# A nanobody against dephospho-CoA kinase

## The starting design and how it sits

The target is dephospho-CoA kinase from Actinomycetota, the enzyme that completes coenzyme A synthesis. The binder is a 122-residue nanobody (VHH), numbered sequentially along its chain. All structures and outcomes here are computed, and none is measured.

Target sequence: MRQKVASADSRYLAMLIVGLTGGMGVGKSTVAQLLSEKGAKVIDVDALGRQIIEAGGSAVSDVIRRFGPAVASGDGGINRAALAEIVFGDEEQLTALEEISHPAINDLLDQTVEEIQSRDSIVVYDMAVLVESRLGCDTQHPYEVVVVVEAPMSDRLERLKNQRGIAESDALARIELQASDEERRAVAQFIIANGGDLDSLADATIELWDQLELLLESKNS

Starting design: QVQLVETGGGLVQAGGSLRLSCAASGNISSFFSVGWYRQAPGKQRELVAAIFVLGLIKYADSVQGRFTISRDNAKNAVYLQMNSLTPEDTAVYFCNAEKALVSGSTEKYDYWGQGTQVTVSS

Predicted starting complex, target first:
Amino acid sequence: MRQKVASADSRYLAMLIVGLTGGMGVGKSTVAQLLSEKGAKVIDVDALGRQIIEAGGSAVSDVIRRFGPAVASGDGGINRAALAEIVFGDEEQLTALEEISHPAINDLLDQTVEEIQSRDSIVVYDMAVLVESRLGCDTQHPYEVVVVVEAPMSDRLERLKNQRGIAESDALARIELQASDEERRAVAQFIIANGGDLDSLADATIELWDQLELLLESKNS
Amino acid sequence: QVQLVETGGGLVQAGGSLRLSCAASGNISSFFSVGWYRQAPGKQRELVAAIFVLGLIKYADSVQGRFTISRDNAKNAVYLQMNSLTPEDTAVYFCNAEKALVSGSTEKYDYWGQGTQVTVSS
């Protein structure tokens, strides 16, 4: 049974909800960590995506029903490797999975946001697939502004090689499957250009934080 | 690239009104700010009015109370209602849309229309 909170209560907690995204290798996780250190409530949406199919996860039964008992894990969750074999390279099967998983992720996201008790909070949805999906949009607490982290392709390839061991040709192939920089810019109000230097990225994150605080203040006026 | 096209300029007598429209080829709700600037002969371009993300509105002091900015996200349009016009309002009016850069980058993501002339006769 779903229950609606009355929207006429003028005492409800003011929050600014920010969508944070960026392509592989741009340094989005560093920006998320820096925002958390400034006081943001960062929600790792990819982690929620894993949680819904672990033992006890809300999507487990529906995934097994759609893809068969071979995707079940002995621990009561989903065997991610078995599921990946079914959906890898198969757009129809991936769409079927996302029709189950994305609503479940959004429900868990709403529950997570509703547990935040601090007034005047900046909440960050940290998600790789912001442009590619309705995650964080089709919810009771949709993101209100979008921040995109960008970096030069050469820097992205170097980070993917050094930090994750991904060869350049494989990295390029994976990047091509994601939304383009132009597609991300089309939905973003804020763009952080990561030139590769951590001190510069920290300075940019401080500037972003100051602007986000001003936006939060404007909601309370 | 987003294209902006202004309409609604023209000649008007002092005390009169005009409504400017700006049609955008892309989603205006995704900009940090959308608004209007103007440039009179021999002067620098100046802000007239802007709508920022989350709906915060700013007006130049010289137009406060006389001009009203609005937008229609469904039509990708921005409007400027100009009342109680004076000859000092004579200028080319430009529509502008801008993303916020927060990294110290010299790149700008701001877009400008071609401008529409507003002439206020005495």

The nanobody sits on a target strand that includes F190 and I191, along with the preceding loop and nearby helices. In CDR3, A100 pairs its backbone with the target's Q189 and I191 and packs against F190. The binder's K99 hydrogen-bonds to the backbone of target residues R185 and A188, while its Y109 lies against R185 and I191, and its S103 against A204.

In CDR1, S29 makes a backbone hydrogen bond to the target's Q189, S30 engages A186 and V187, and F32 rests on F190. In CDR2, V53 and L54 meet the target's helix at L215. Each candidate below carries one substitution and is compared with the running best.

## CDR3 and CDR2 along the target's helix

The first candidate is V102→Y in CDR3, where the valine only grazes the target's I191. The variant is predicted to bind better, and it becomes the running best. The tyrosine lies against the target's F190, A204, E207 and L208, and its backbone hydrogen-bonds with I191 and A193. The binder's F32 also gains contact with the target's Q211. A large ring probably suits this spot because it can reach from the strand across to the helix.

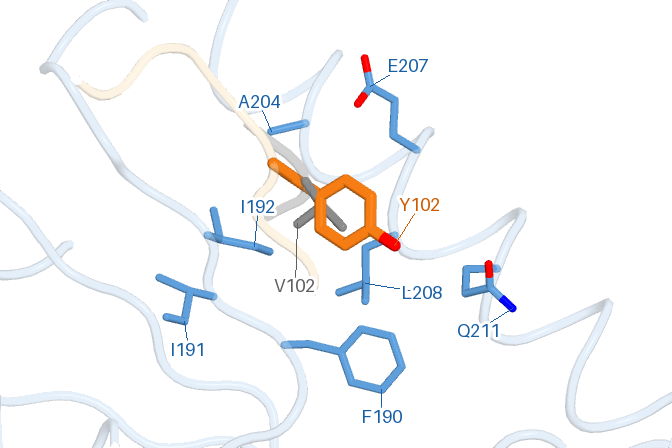
V102→Y near target residues F190, I191, A204, E207 and L208, with the old side chain in gray, the new one in orange and the target's residues in blue. These views use one predicted model apiece and draw its polar contacts as dashes; the text goes by what most predictions agree on, which may be fewer bonds.

L54→S changes a CDR2 leucine that rests against the target's V145, L215 and K219. All told, the variant is expected to bind far more weakly, and the leucine stays. The prediction finds no reliable placement for this binder, so its contacts cannot be described. A small polar serine is presumably a poor cover for a patch made of valine, leucine and the hydrocarbon stem of a lysine.

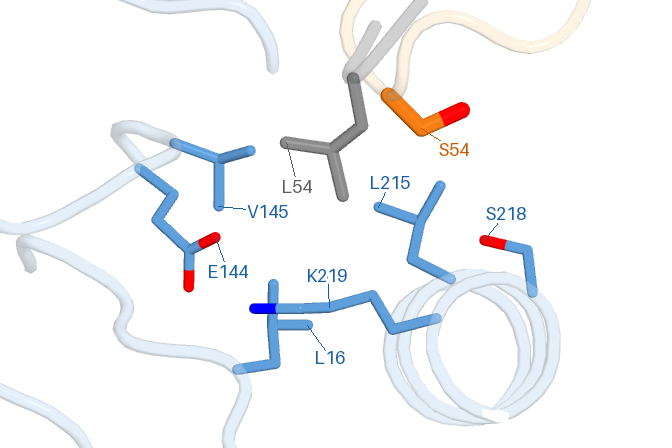
L54→S, with the variant laid onto the earlier design's pose, near target residues V145, L215 and K219.

## Along CDR3

E107→Y replaces a glutamate that has no consistent contact with the target. According to the prediction, the binder is about as good at holding the target as before, and the running best is unchanged. The tyrosine finds no lasting partner either, which suggests that an aromatic ring adds little without a surface within reach.

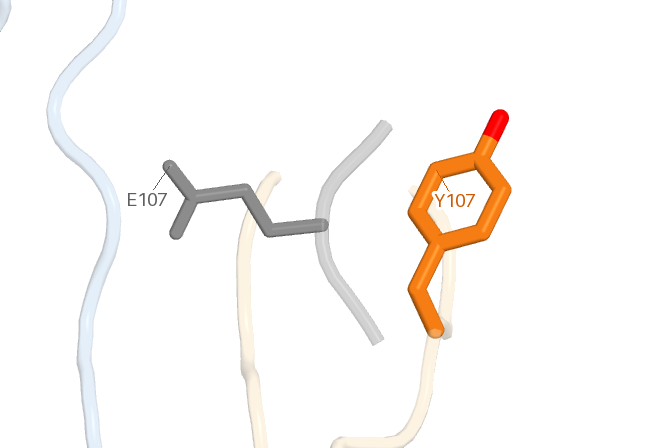
E107→Y, with the old binder laid onto the new pose and no target residue close enough to be drawn.

L101→V shortens a side chain that packs against the target's I191. Here the modelled binding is tighter, and the substitution is carried forward. The valine only brushes I191, so the contacts do not explain the gain. One possibility is that valine, which branches close to the backbone and favors extended conformations, helps this stretch of CDR3 lie along the target's strand.

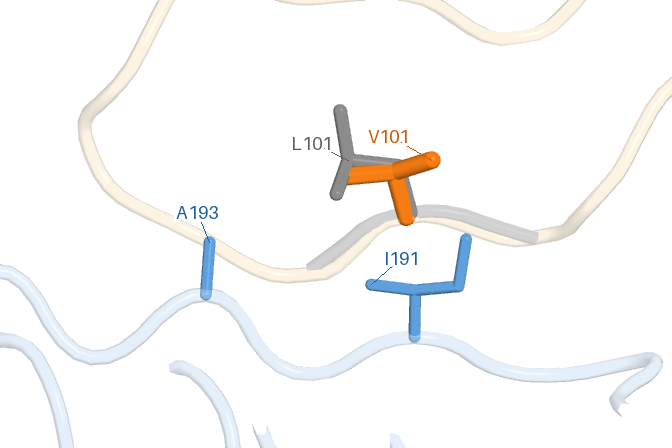
L101→V beside target residues I191 and A193.

K108→E reverses the charge of a residue with no stable target contact. The variant is predicted to bind much worse, so the lysine remains. The glutamate makes no stable contact either, but the interface shifts elsewhere. The binder's S29 loses its bond to the target's Q189, and S30 leaves A186 and V187 to bond with Q189 instead. In CDR2, V53 picks up the target's V145 and L54 picks up E144. The displacement of CDR1 may account for the drop, though how position 108 would cause it is unclear.

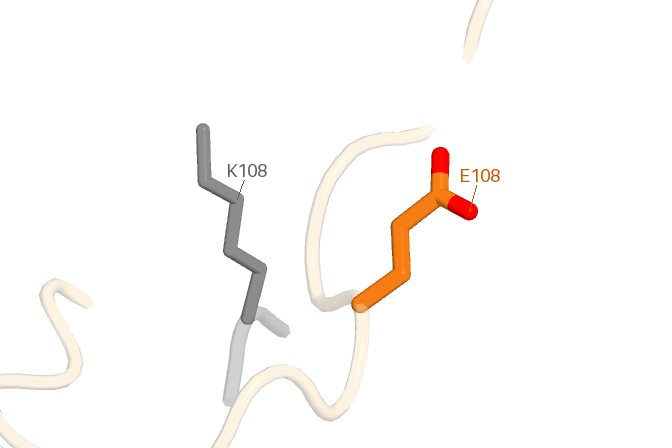
K108→E, with no target residue close enough to be drawn.

S103→G removes a side chain that, in the running best, lies against the target's A193. On balance, the variant is computed to bind more strongly, and it joins Y102 and V101 in the running best. The glycine makes only glancing contact with the target's A193 and A204, but the binder's neighboring G104 now forms a backbone hydrogen bond with A193. Glycine's small size and conformational freedom may let the loop settle closer to the end of the strand.

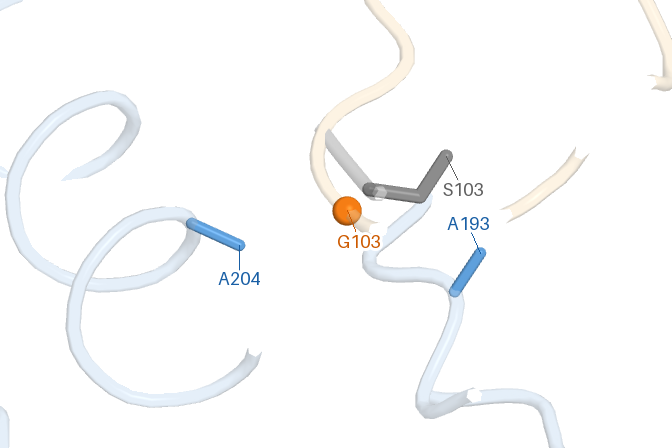
S103→G beside target residues A193 and A204.

K99→G removes the lysine that hydrogen-bonds to the backbone of the target's R185 and A188 and lies along I191. The prediction makes this binder far worse at holding the target, and K99 is kept. The glycine has no lasting contact, and a new one between the binder's Y102 and the target's I192 does not compensate. Lysine probably does double duty here: its amine meets backbone carbonyls at the end of a helix while its stem covers the isoleucine.

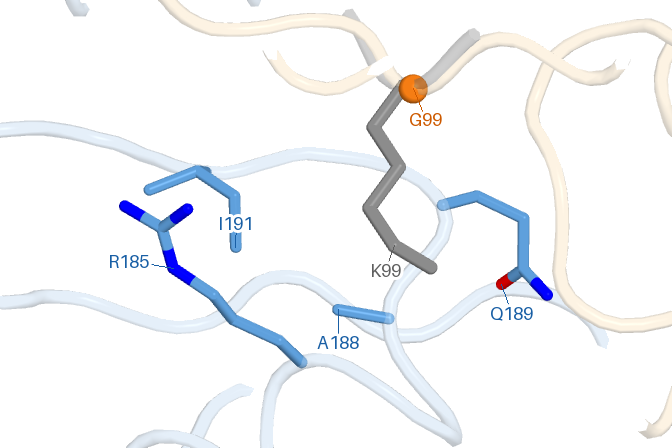
K99→G near target residues R185, A188, Q189 and I191.

K108→E comes up again, now in the design containing G103, where the lysine still has no regular target contact. This time the modelled binding is about the same as the running best's, and the substitution is not adopted. The glutamate grazes the target's R185, the binder's Y109 gains a hydrogen bond to the target's E150, and the G104 bond to A193 disappears. CDR1 keeps its contacts. The two results together argue against a simple charge rule at 108, and the effect may depend on the rest of the loop.

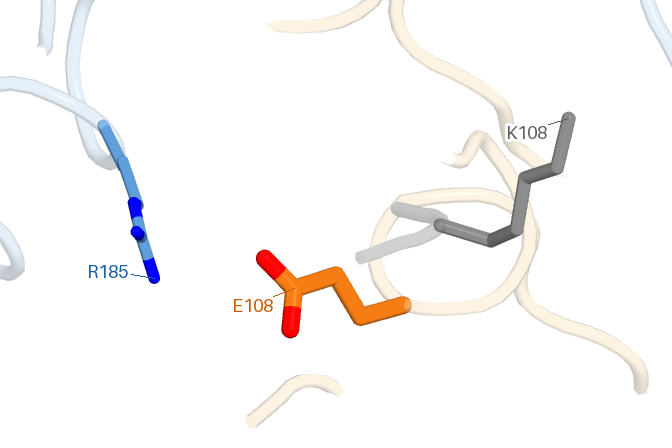
K108→E near target residue R185.

## CDR1 and CDR3 around the target's strand

F32→S replaces the CDR1 ring that sits against the target's F190 and Q211. The variant is predicted to bind much worse and is set aside. The serine contacts the target's Q189 and F190 but does not reach Q211. The binder's V53 gains contact with V145 and F190, while G104 loses its bond to A193. Merely touching F190 seems insufficient, probably because serine buries far less nonpolar surface than a ring does.

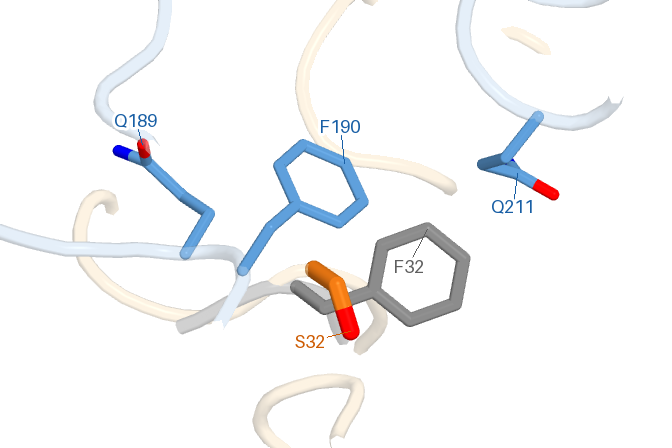
F32→S near target residues Q189, F190 and Q211.

F32→G removes the same ring from the target's F190 and Q211, leaving no side chain. Overall, the expected binding is far weaker, and F32 stays. The glycine only skims the target's Q189. The serine and glycine results both point to a need for nonpolar bulk here, although neither shows whether it must be aromatic.

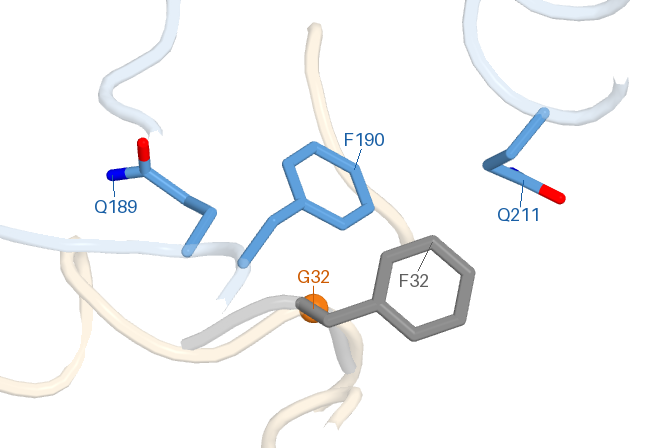
F32→G near target residues Q189, F190 and Q211.

A100→M enlarges the CDR3 residue that pairs with the backbone of the target's Q189 and I191 and touches F190. According to the prediction, the binder holds the target about equally well, so the alanine remains. Methionine keeps the same contacts. Elsewhere, the binder's V53 gains the target's V145 and G104 loses its bond to A193. Position 100 appears to work mainly through its backbone, with room for a longer side chain but no evident reward for one.

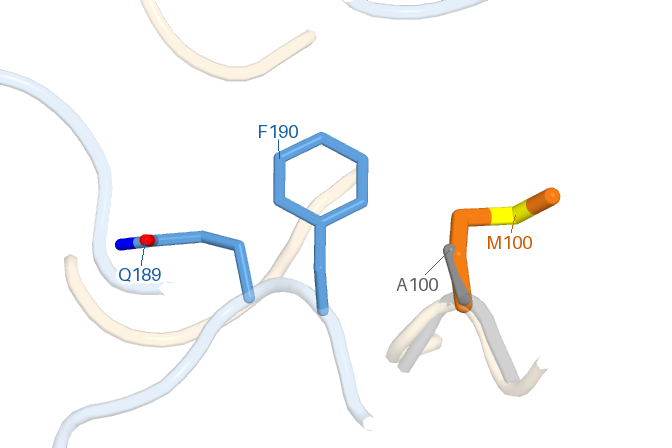
A100→M beside target residues Q189 and F190.

Y102→V restores the original valine in place of the tyrosine, which now packs against the target's A204, E207 and L208 and pairs with the backbone of I191 and A193. The modelled binding is looser, and the tyrosine is retained. Valine keeps the backbone pairing and touches the target's I192 and E207, but misses A204 and L208. The binder's F32 also loses Q211, and G104 loses A193. Since the pairing at 102 survives, tyrosine's advantage likely comes from its broader reach over the helix.

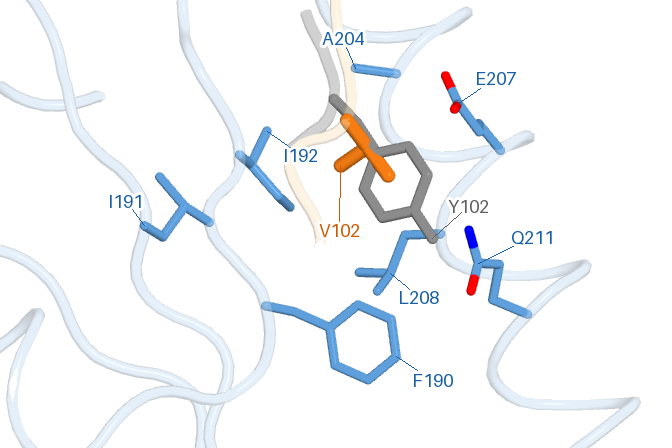
Y102→V near target residues I191, I192, A204, E207 and L208.

F31→H changes a CDR1 phenylalanine that has only light contact with the target's Q189. The variant is predicted to bind far worse, so F31 stays. The histidine packs against the target's V187 and Q189 and hydrogen-bonds to Q189, while the binder's L54 gains E144 and its K99 packs on A188. However, S29 and S30 lose their hold on the target's Q189, A186 and V187, much as in the first K108→E candidate. The phenylalanine may help shape CDR1 so that these serines can make their contacts.

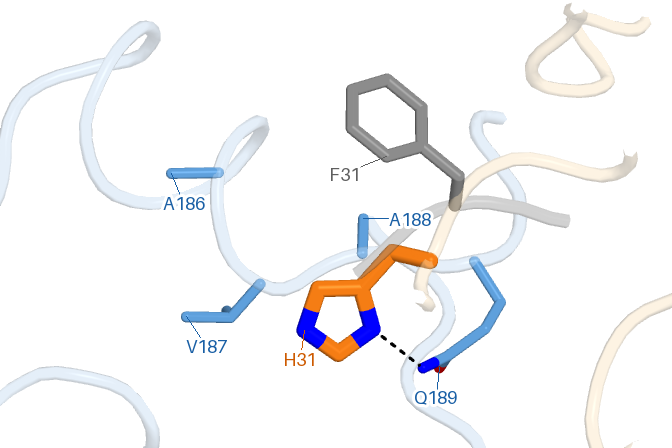
F31→H near target residues A186, V187, A188 and Q189.

S105→A removes the hydroxyl from a CDR3 serine that just brushes the target's A193. All told, computed binding is essentially unchanged, and the running best stands. The alanine brushes A193 in the same way, suggesting that the hydroxyl contributes little.

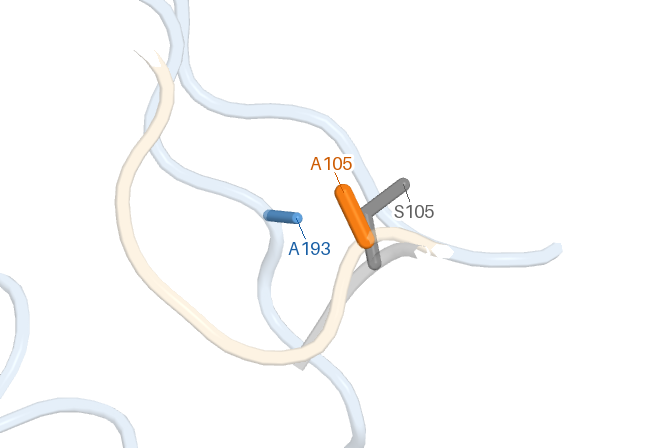
S105→A beside target residue A193.

## The resulting complex

The overall best design carries L101→V, V102→Y and S103→G, all adjacent in CDR3. It is predicted to bind far better than the starting design, and its interface is modelled with confidence.

Final design: QVQLVETGGGLVQAGGSLRLSCAASGNISSFFSVGWYRQAPGKQRELVAAIFVLGLIKYADSVQGRFTISRDNAKNAVYLQMNSLTPEDTAVYFCNAEKAVYGGSTEKYDYWGQGTQVTVSS

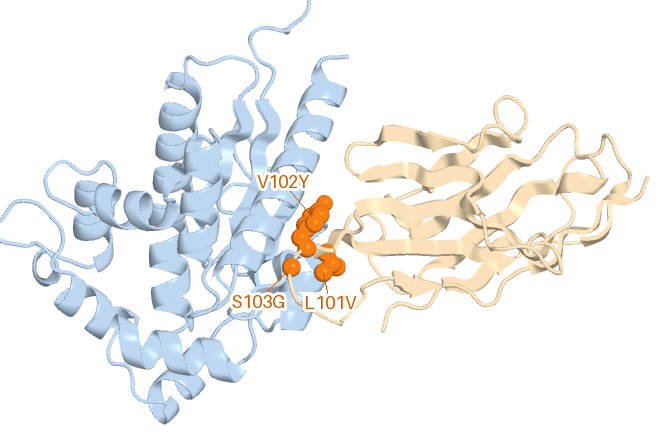
The whole final complex, with the target in pale blue, the binder in pale orange and the side chains that differ from the start as orange spheres.

## What this target wants from a binder

The predictions favor a CDR3 that pairs its backbone with the target's Q189, I191 and A193, through binder positions 100, 102 and 104. Valine is preferred to leucine at 101, and glycine to serine at 103. The G104 bond alone may not be decisive, since some candidates lose it with little predicted effect.

Around this pairing, the predictions favor a large ring at binder position 102 to cover the target's A204, E207 and L208, and phenylalanine at 32 against F190 and Q211. They also favor a hydrophobic residue such as leucine at 54 for the target's V145, L215 and K219, and lysine at 99 to reach the backbone of R185 and A188.

The main things to avoid are small side chains at binder positions 32, 54, 99 and 102, and changes that pull S29 and S30 from their places on the target, as histidine at 31 does. Glutamate at 108 is neutral in one background and very costly in another. The substitutions tried at 100, 105 and 107 make little difference to predicted binding.